Side-chain substitutions in an antibody Fv directed at galt-1

The starting design is a 227-residue antibody Fv, made of heavy-chain (HC) and light-chain (LC) variable domains. Its target is the beta-1,4-galactosyltransferase galt-1 of Caenorhabditis elegans, on which it has no reliably predicted position. All structures and binding outcomes here are predictions drawn from modelled interfaces, not measurements.

Target sequence: KMSICVPALFGNGYDAKRIVEFIELNTLQGIEKIYIYTNQKELDGSMKKTLKYYSDNHKITLIDYTLPFREDGVWYHGQLATVTDCLLRNTGITKYTFFNDFDEFFVPVIKSRTLFETISGLFEDPTIGSQRTALKYINAKIKSAPYSLKNIVSEKRIETRFTKCVVRPEMVFEQGIHHTSRVIQDNYKTVSHGGSLLRVYHYKDK

Starting design: VH: QVQLVESGGGVVQPGRSLRLSCAASGFTFSSYFMNWVRQAPGKGLEWVAVIMHEGDWEYYADSVEGRFTISRDNSKNTLYLQMNGLRAEDTAVYYCARELYESWLEFDYWGQGTLVTVSS VL: EIVLTQSPDFQSVTPKEKVTITCRASQRISSFLHWYQQKPDQSPKLLIKRASESFSGVPSRFSGSGSGTDFTLTINSLEAEDAAAYYCHQFHQFPYTFGPGTKVDIK

Backbone model:
């Protein structure tokens, strides 16, 4: 029903604990598969073990994405390639696919509603292919993995400027990092969600 | 037992500022989103702004964005609306309303309102 | 922005008769709509949440229905205390919006 594509190549600033929190919290929200793109040769041993564990348990699909050369100015194009690959992996299989980084969570505003219920309501119009939602920065500590985002001890948030998308994969022709660039038919739509029912939290370490 | 009491309304000249307060009692204030809704004399309801239960996120109607600031002080059980650059079209009764985010975001209790009149 | 329209603007209705008020949204909003009642010189009160669920203490003569773009508030036997303005309100997305209201008077 729901999947996550992590289009950014795995970079500095993430330890195994962060990845465990990401996978476990999103699984609790009903995410069935997480697609992770990384240069496996650059991962430390702890991270390799963590990712292998989740891959073996069918929680993630780990894709080795190693650039064969170093060319300045092509980092953004590498991310577009992973976004496109992940979109295609979900087309015809997944109902709703989220595109976000390891420190971002789509969270329903209504406490008693699941993520799937919230997304399904926002996509009631069958011509909507993509929803954009603005980020909110949160400086927070997670006290106990992985049972509930409600167990997160939070401090005052930091306002955000960027958006993240959830899409119907079969309706998207070209997906960007922060927006859907093109839908497959002219009568399909991209829309922006104003935040009443769905938020995206971005957790910062300072 | 639930009470929401607005105050701070009055007559002000265009371009001036006014700060509204809404004192809450009889419930756990920090467990609710809070809203301002206004009603011009003889007119319908117009949503103004919302602030989430921890004060960490706010949203505004287009007509007031950039001029009004919603805030809350959970230690004082008080909601605020700072209104700058007031215009004649801001003349209205201003209601505070609590929003139940554990249900369907309904406004289940409203205050009695405070009148703001903007005239020269 | 989601525009809500209401029909009729005004009704004068004989006691015990049925009142029907409609609300139409400019785009599909699922069932994410509430109904409020405002009696003269009073604050609004919640009647119906999420299109069809009666709020606590609301008389059974009030009911709501609809989803998508078309919603109806029904008073199946009007009583004198029901003379009021009735507003629909969408919570599907910000900015939140209200319909323009329907005034119901007693004949």
């Amino acid at each position: 029903k729901m999947s996550i594509c992590v289009p950014a190549l795995f970079g500095n600033g993430y330890d195994a604990k962060r990845i465990v929190e990401f996978i476990e919290l999103n699984t609790l929200q009903g995410i069935e598969k997480i697609y992770i793109y990384t240069n496996q040769k650059e991962l430390d041993g702890s991270m390799k073990k963590t990712l292998k564990y989740y891959s073996d348990n069918h929680k993630i699909t780990l894709i080795d994405y190693t650039l064969p050369f170093r060319e300045d100015g092509v980092w953004y194009h590498g991310q577009l390639a992973t976004v496109t690959d992940c979109l295609l992996r979900n087309t015809g299989i997944t109902k709703y696919t989220f595109f976000n980084d390891f420190d971002e969570f789509f969270v329903p505003v209504i406490k008693s509603r699941t993520l799937f219920e919230t997304i399904s309501g926002l996509f009631e119009d069958p011509t909507i292919g993509s929803q954009r939602t603005a980020l909110k920065y949160i400086n927070a500590k997670i006290k106990s993995a992985p049972y509930s985002l409600k167990n997160i001890v939070s401090e005052k948030r930091i306002e955000t400027r960027f958006t993240k998308c959830v899409v119907r994969p079969e309706m998207v022709f070209e997906q960007g990092i922060h927006h859907t660039s093109r839908v497959i038919q002219d009568n399909y739509k991209t829309v922006s969600h104003g935040g009443s029912l769905l938020r995206v939290y971005h957790y910062k370490d300072k | 037992q639930v009470q929401l009491v607005e105050s701070g309304g009055g007559v002000v000249q265009p371009g001036r500022s006014l700060r509204l307060s809404c004192a809450a009692s009889g419930f756990t204030f920090s467990s609710y989103f809070m809203n301002w809704v206004r009603q011009a004399p003889g007119k319908g309801l117009e949503w103004v702004a919302v602030i989430m239960h921890e004060g960490d996120w706010e949203y505004y109607a287009d007509s007031v964005e950039g001029r009004f600031t919603i805030s809350r002080d959970n230690s004082k059980n008080t909601l605020y609306l700072q209104m700058n650059g007031l215009r004649a079209e801001d003349t209205a009764v201003y209601y505070c309303a609590r929003e139940l985010y554990e249900s369907w975001l309904e406004f289940d209790y409203w205050g009695q309102g405070t009148l703001v009149t903007v005239s020269s | 922005e989601i525009v809500l329209t209401q029909s009729p603007d005004f009704q004068s209705v004989t006691p015990k008769e049925k009142v029907t008020i409609t609300c139409r949204a400019s785009q599909r909003i699922s069932s994410f709509l509430h109904w409020y009642q405002q009696k003269p010189d009073q604050s609004p009160k919640l009647l119906i949440k999420r299109a069809s669920e009666s709020f606590s203490g609301v008389p059974s003569r009030f009911s709501g229905s609809g989803s998508g773009t078309d919603f109806t508030l029904t008073i199946n036997s009007l009583e004198a205390e029901d003379a009021a303005a009735y507003y629909c309100h969408q919570f599907h997305q910000f900015p939140y919006t209200f319909g323009p209201g329907t005034k119901v008077d007693i004949k």

Residues are numbered sequentially along each chain, and those without an HC or LC prefix belong to the target. Each variant is made from, and compared with, the working design, the best one so far.

1. LC S30R replaces a small polar residue in CDR-L1 with a long cationic one. With the starting pose uncertain, the serine has no assignable partners. The prediction counts this substitution as a loss for binding. The variant also lacks a dependable pose, so contacts cannot explain the result.

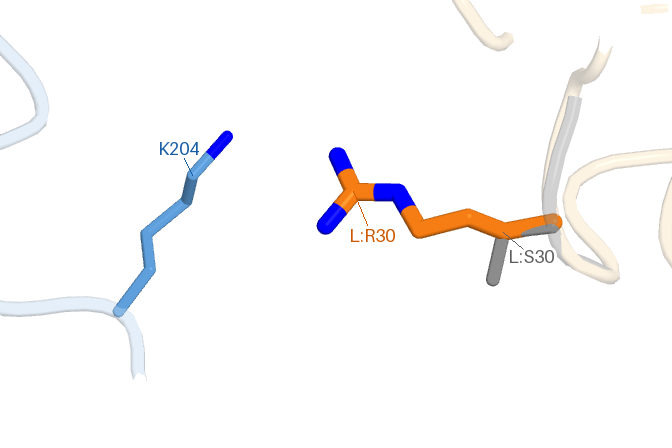
LC S30R near target K204, with the earlier binder overlaid on the new pose, the old side chain in gray, the new in orange and target residues in blue. Throughout, dashed lines are the polar contacts of just the one model drawn; a bond that most other predictions lack is treated as absent in the text.

2. LC F94W enlarges an aromatic residue in CDR-L3 whose contacts are likewise undefined. With this substitution, the Fv is expected to bind less strongly. Its placement remains unresolved, suggesting that a bigger ring here is not enough to seat it.

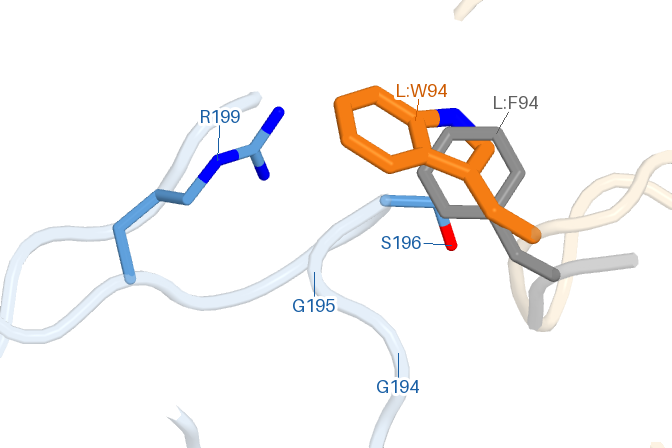
LC F94W with target G194, G195, S196 and R199.

3. HC S103R puts arginine into CDR-H3, in place of another serine with no established partner. In sum, the predicted effect is a setback. No trustworthy interface emerges to supply a reason, and the starting design remains the working design.

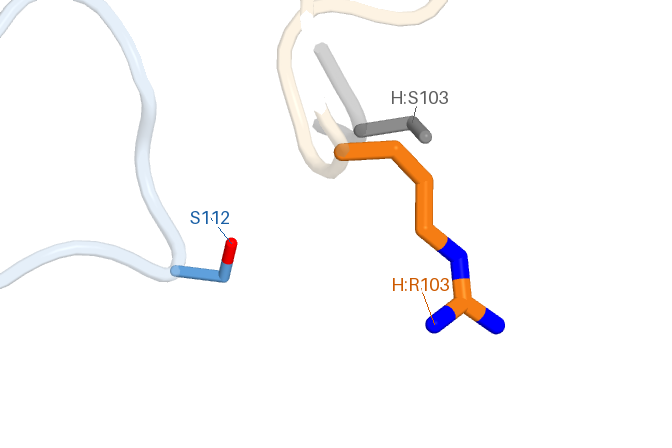
HC S103R beside target S112.

4. LC F94Y adds a hydroxyl to the CDR-L3 phenylalanine, which still has no defined contacts. Given this substitution, the model expects improved binding. The Fv now takes a credible pose, with LC Y94 lying against G195 and S196 in a target loop. Glycine leaves the backbone exposed, and a flat ring with a polar tip may suit that surface better than phenylalanine or the bulkier tryptophan, although no hydrogen bond is assigned to the hydroxyl. LC F94Y is carried forward.

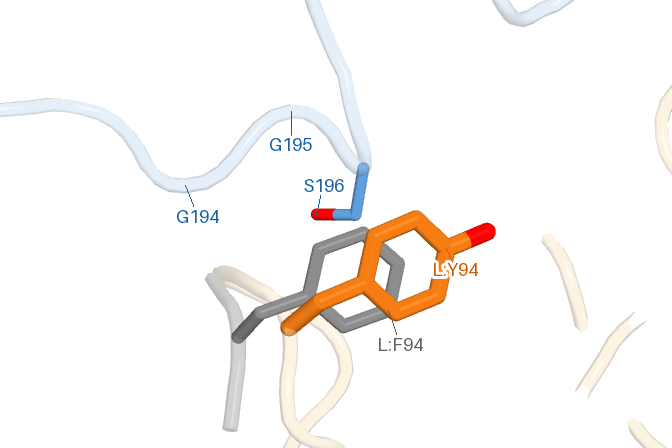
LC F94Y with target G194, G195 and S196.

5. HC E102L removes a CDR-H3 glutamate that rests against K111, forms a salt bridge with it and shares a backbone hydrogen bond with S112. For this variant, predicted binding strength shrinks sharply, and the Fv can no longer be placed reliably. Leucine could cover the lysine's hydrocarbon stem but cannot complement its charge, so loss of the ion pair is the likely cause. The glutamate stays.

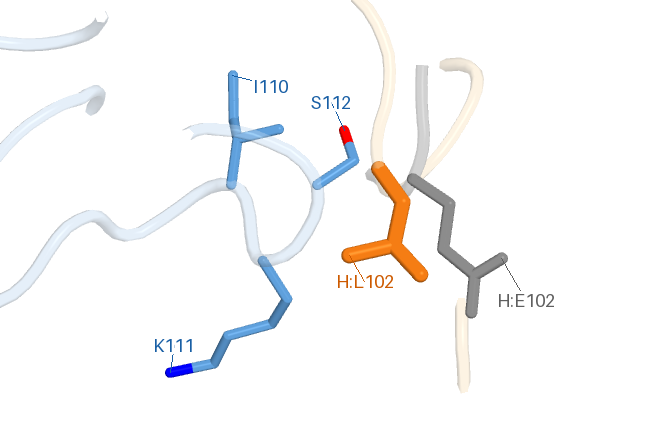
HC E102L with target I110, K111 and S112.

6. HC W104F reduces the CDR-H3 ring that lies against I110 and R113. Modelled recognition of the target is far poorer than in the working design, and the pose becomes uncertain. An indole offers a broad face to both an aliphatic side chain and an arginine, and phenylalanine may be too small to serve the two. The tryptophan is retained.

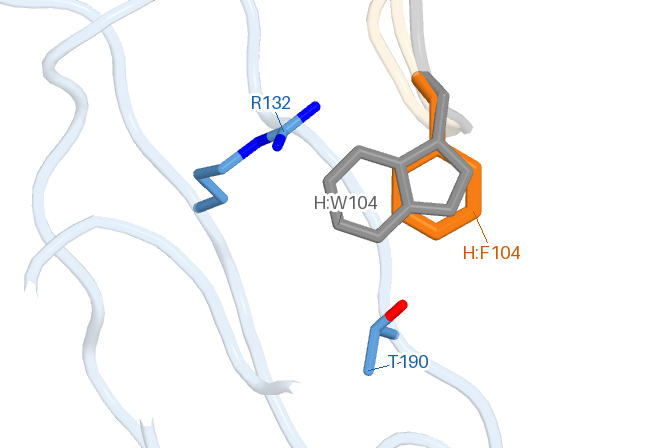
HC W104F with target R132 and T190, the earlier binder overlaid on the new pose.

7. HC W57L puts a branched aliphatic residue in place of the CDR-H2 tryptophan that touches K136, I158, R199 and Y201. The prediction marks this as a heavy loss for binding. No well-defined pose survives. Leucine keeps the hydrophobic character, but probably lacks the flat area needed to span this patch, formed mostly by strand residues. The working design is unchanged.

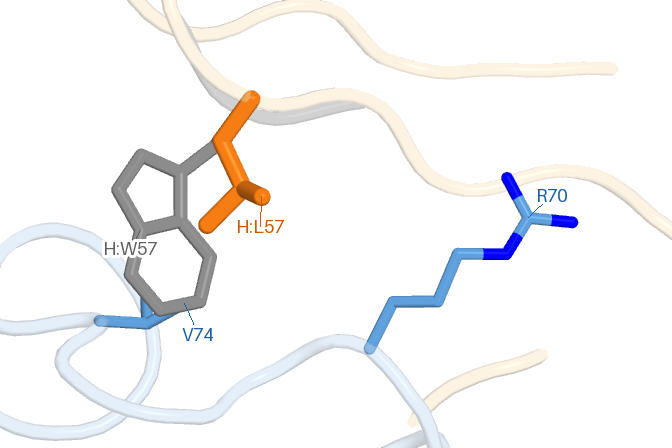
HC W57L with target R70 and V74, the earlier binder overlaid on the new pose.

8. LC H92F alters a CDR-L3 histidine whose only contact is a backbone hydrogen bond with S196. So substituted, the Fv is predicted to bind more strongly. The phenylalanine preserves that bond and also meets L122 on a target helix. A nonpolar ring is a natural partner for leucine, and this added packing plausibly accounts for the gain. LC H92F joins the working design.

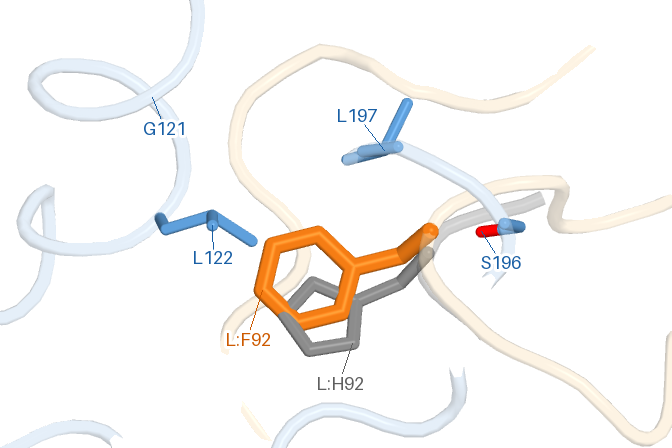
LC H92F with target G121, L122, S196 and L197.

9. HC W57Y, HC E102H and LC F32H are made together. In the working design, HC W57 covers K136, R199 and Y201, HC E102 pairs with K111 and hydrogen-bonds to S112, and LC F32 in CDR-L1 touches G121 and L197. The computed result amounts to a setback.

HC Y57 reaches K136, I158 and R199 but not Y201, HC H102 only grazes K111 and S112, and LC H32 keeps just L197. Elsewhere, HC D56 gains packing against K136 and a salt bridge with R199, and HC Y59 meets G195, while E124 loses its salt bridge with LC R28 and its contact with LC S30. The broken K111 ion pair is a reasonable suspect, given variant 5, but the three effects cannot be separated. None of the substitutions is kept.

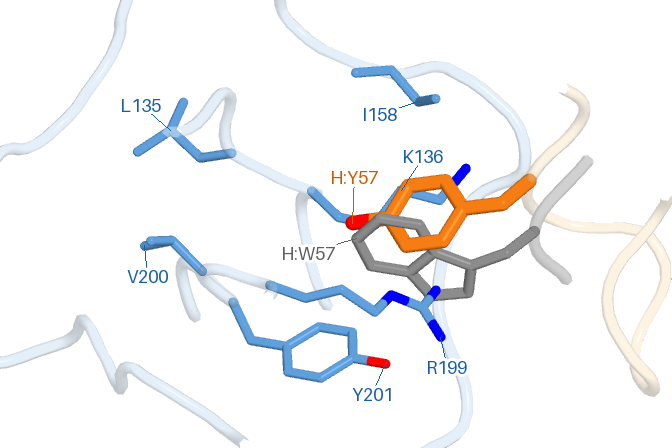
HC W57Y with target residues including K136, I158, R199 and Y201.

10. This variant combines HC E58T, LC F32R and LC F92S. HC E58 has no persistent partner, LC F32 touches G121 and L197, and LC F92 meets L122 while hydrogen-bonding to S196. Given these changes, the model expects greatly diminished binding and offers no reliable pose. Stripping two rings from the leucine patch may be responsible, though the heavy-chain change could contribute. The variant is set aside.

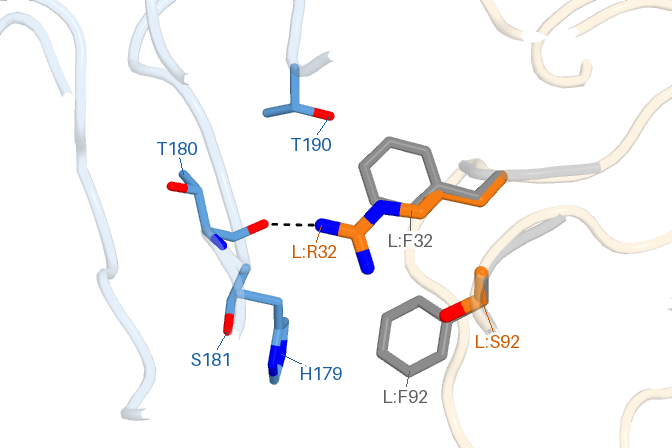
LC F92S and LC F32R with target H179, T180, S181 and T190, the earlier binder overlaid on the new pose.

11. HC D56E and HC W57Y are combined with LC S30Y. Beforehand, HC D56 has a backbone hydrogen bond with K136, HC W57 lies across K136, R199 and Y201, and LC S30 touches E124. Predicted binding strength falls steeply, and the Fv loses its defined placement. HC W57Y also occurs in variant 9, which keeps a pose, so the longer acid or the bulky ring beside E124 may add to the damage. No single cause is isolated, and all three are dropped.

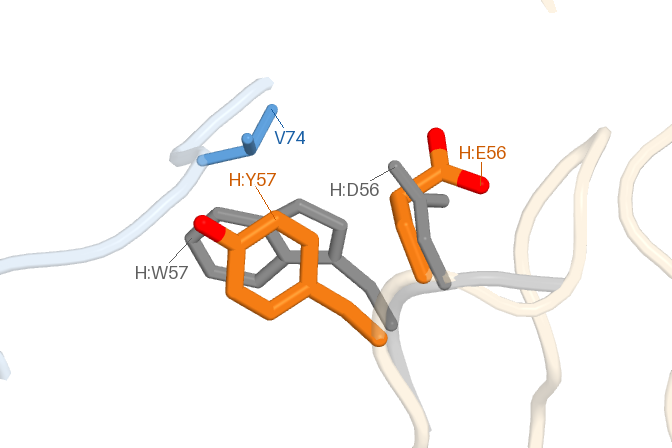
HC W57Y and HC D56E with target V74, the earlier binder overlaid on the new pose.

12. HC M52W, HC S103T and LC F32Y alter three loops at once. HC M52 in CDR-H2 rests against R199, HC S103 only brushes I110, S112 and R113, and LC F32 contacts G121 and L197. Modelled recognition is greatly improved over the working design.

HC W52 holds R199 and adds V109. HC T103 makes only glancing contact with I110 and S112, and LC Y32 retains L197 but not G121. HC E102 also gains a hydrogen bond between its main chain and that of S112. The indole may fill space between V109 and R199, while the beta-branched threonine may steady CDR-H3, but no substitution can be credited alone. All three are carried forward.

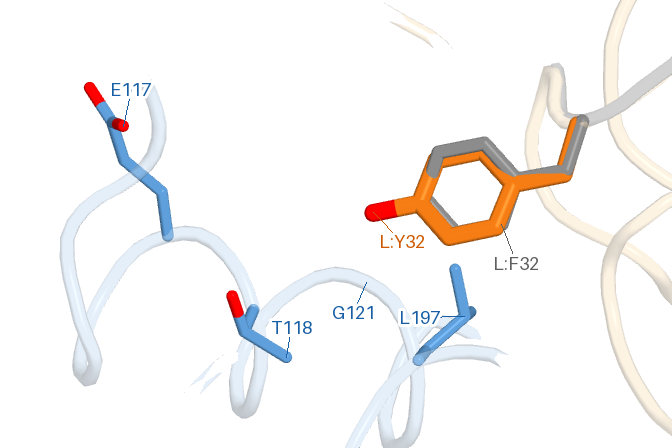
LC F32Y with target E117, T118, G121 and L197.

13. HC Y59F, HC L105Y and LC F92T change three residues that face aliphatic side chains. HC Y59 touches I158, HC L105 touches I110, and LC F92 now spans L122 and L197 while keeping its bond with S196. The prediction rates this variant a large loss for binding, and its pose is indeterminate. As in variant 10, a small polar residue replaces LC F92, which suggests lost hydrophobic packing. Crowding near I110 or removal of the HC Y59 hydroxyl could also matter. The working design stands.

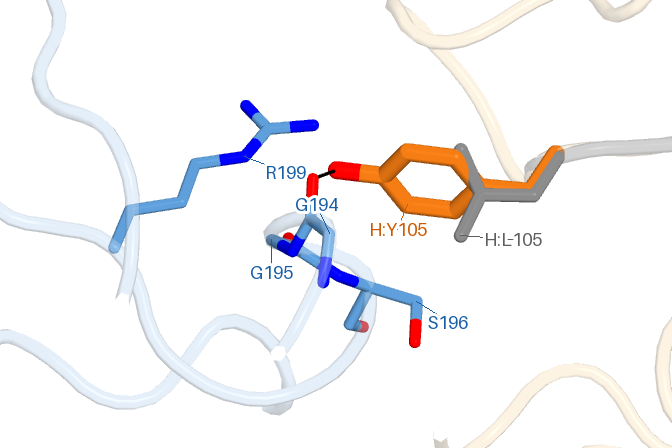
HC L105Y with target G194, G195, S196 and R199, the earlier binder overlaid on the new pose.

14. LC Y32H places a smaller, more polar ring at the CDR-L1 position that touches L197. With this substitution, the Fv is expected to bind about as strongly as before. Histidine keeps the L197 contact, so either ring seems adequate. This suggests that the gain in variant 12 does not require tyrosine here, and that the loss in variant 9 may owe more to its heavy-chain changes. The working design keeps LC Y32.

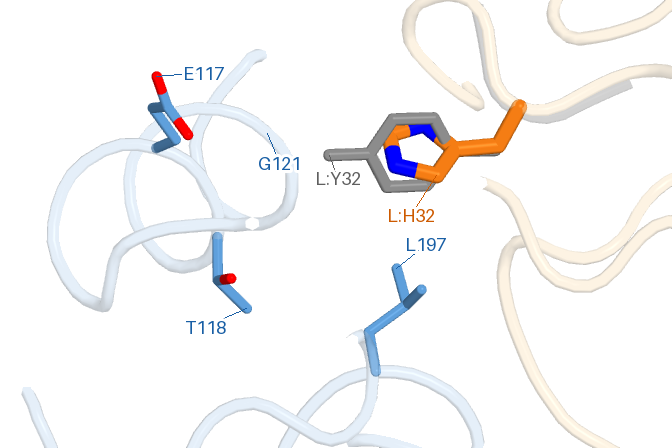
LC Y32H with target E117, T118, G121 and L197.

The best design overall is variant 12, which differs from the start by HC M52W, HC S103T, LC F32Y, LC H92F and LC F94Y. Its interface is confidently modelled, and its predicted binding is far better than that of the starting design.

Final design: VH: QVQLVESGGGVVQPGRSLRLSCAASGFTFSSYFMNWVRQAPGKGLEWVAVIWHEGDWEYYADSVEGRFTISRDNSKNTLYLQMNGLRAEDTAVYYCARELYETWLEFDYWGQGTLVTVSS VL: EIVLTQSPDFQSVTPKEKVTITCRASQRISSYLHWYQQKPDQSPKLLIKRASESFSGVPSRFSGSGSGTDFTLTINSLEAEDAAAYYCHQFFQYPYTFGPGTKVDIK

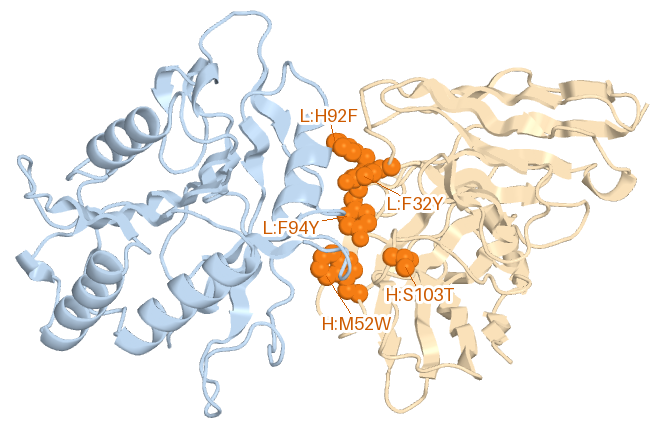
The whole final complex, with the target in pale blue, the binder in pale orange and the side chains that differ from the start as orange spheres.

Against this target, the predictions favor broad aromatic side chains together with a well-placed negative charge. In CDR-H3, they favor the acid HC E102 opposite K111 and the indole of HC W104 against I110 and R113. In CDR-H2, they favor HC W57 across K136, R199 and Y201. Single substitutions support each of these, whereas HC W52, against V109 and R199, is supported only as part of a combination.

In the light chain, the predictions favor tyrosine at LC 94 along G194 to S196 and a nonpolar ring at LC 92 against L122 and L197, with LC F91, LC F92 and LC Q93 forming backbone hydrogen bonds to S196. LC 32 accepts tyrosine or histidine. Salt bridges from HC E58 to K156 and from LC R28 to E124 also appear in the final model, though neither is tested alone.

The predictions argue against shrinking HC W57 or HC W104, removing the charge of HC E102 and, on the evidence of combined changes only, placing a small polar residue at LC 92. Size alone is no guide: arginine at LC 30 or HC 103 and tryptophan at LC 94 each lower predicted binding in the starting design.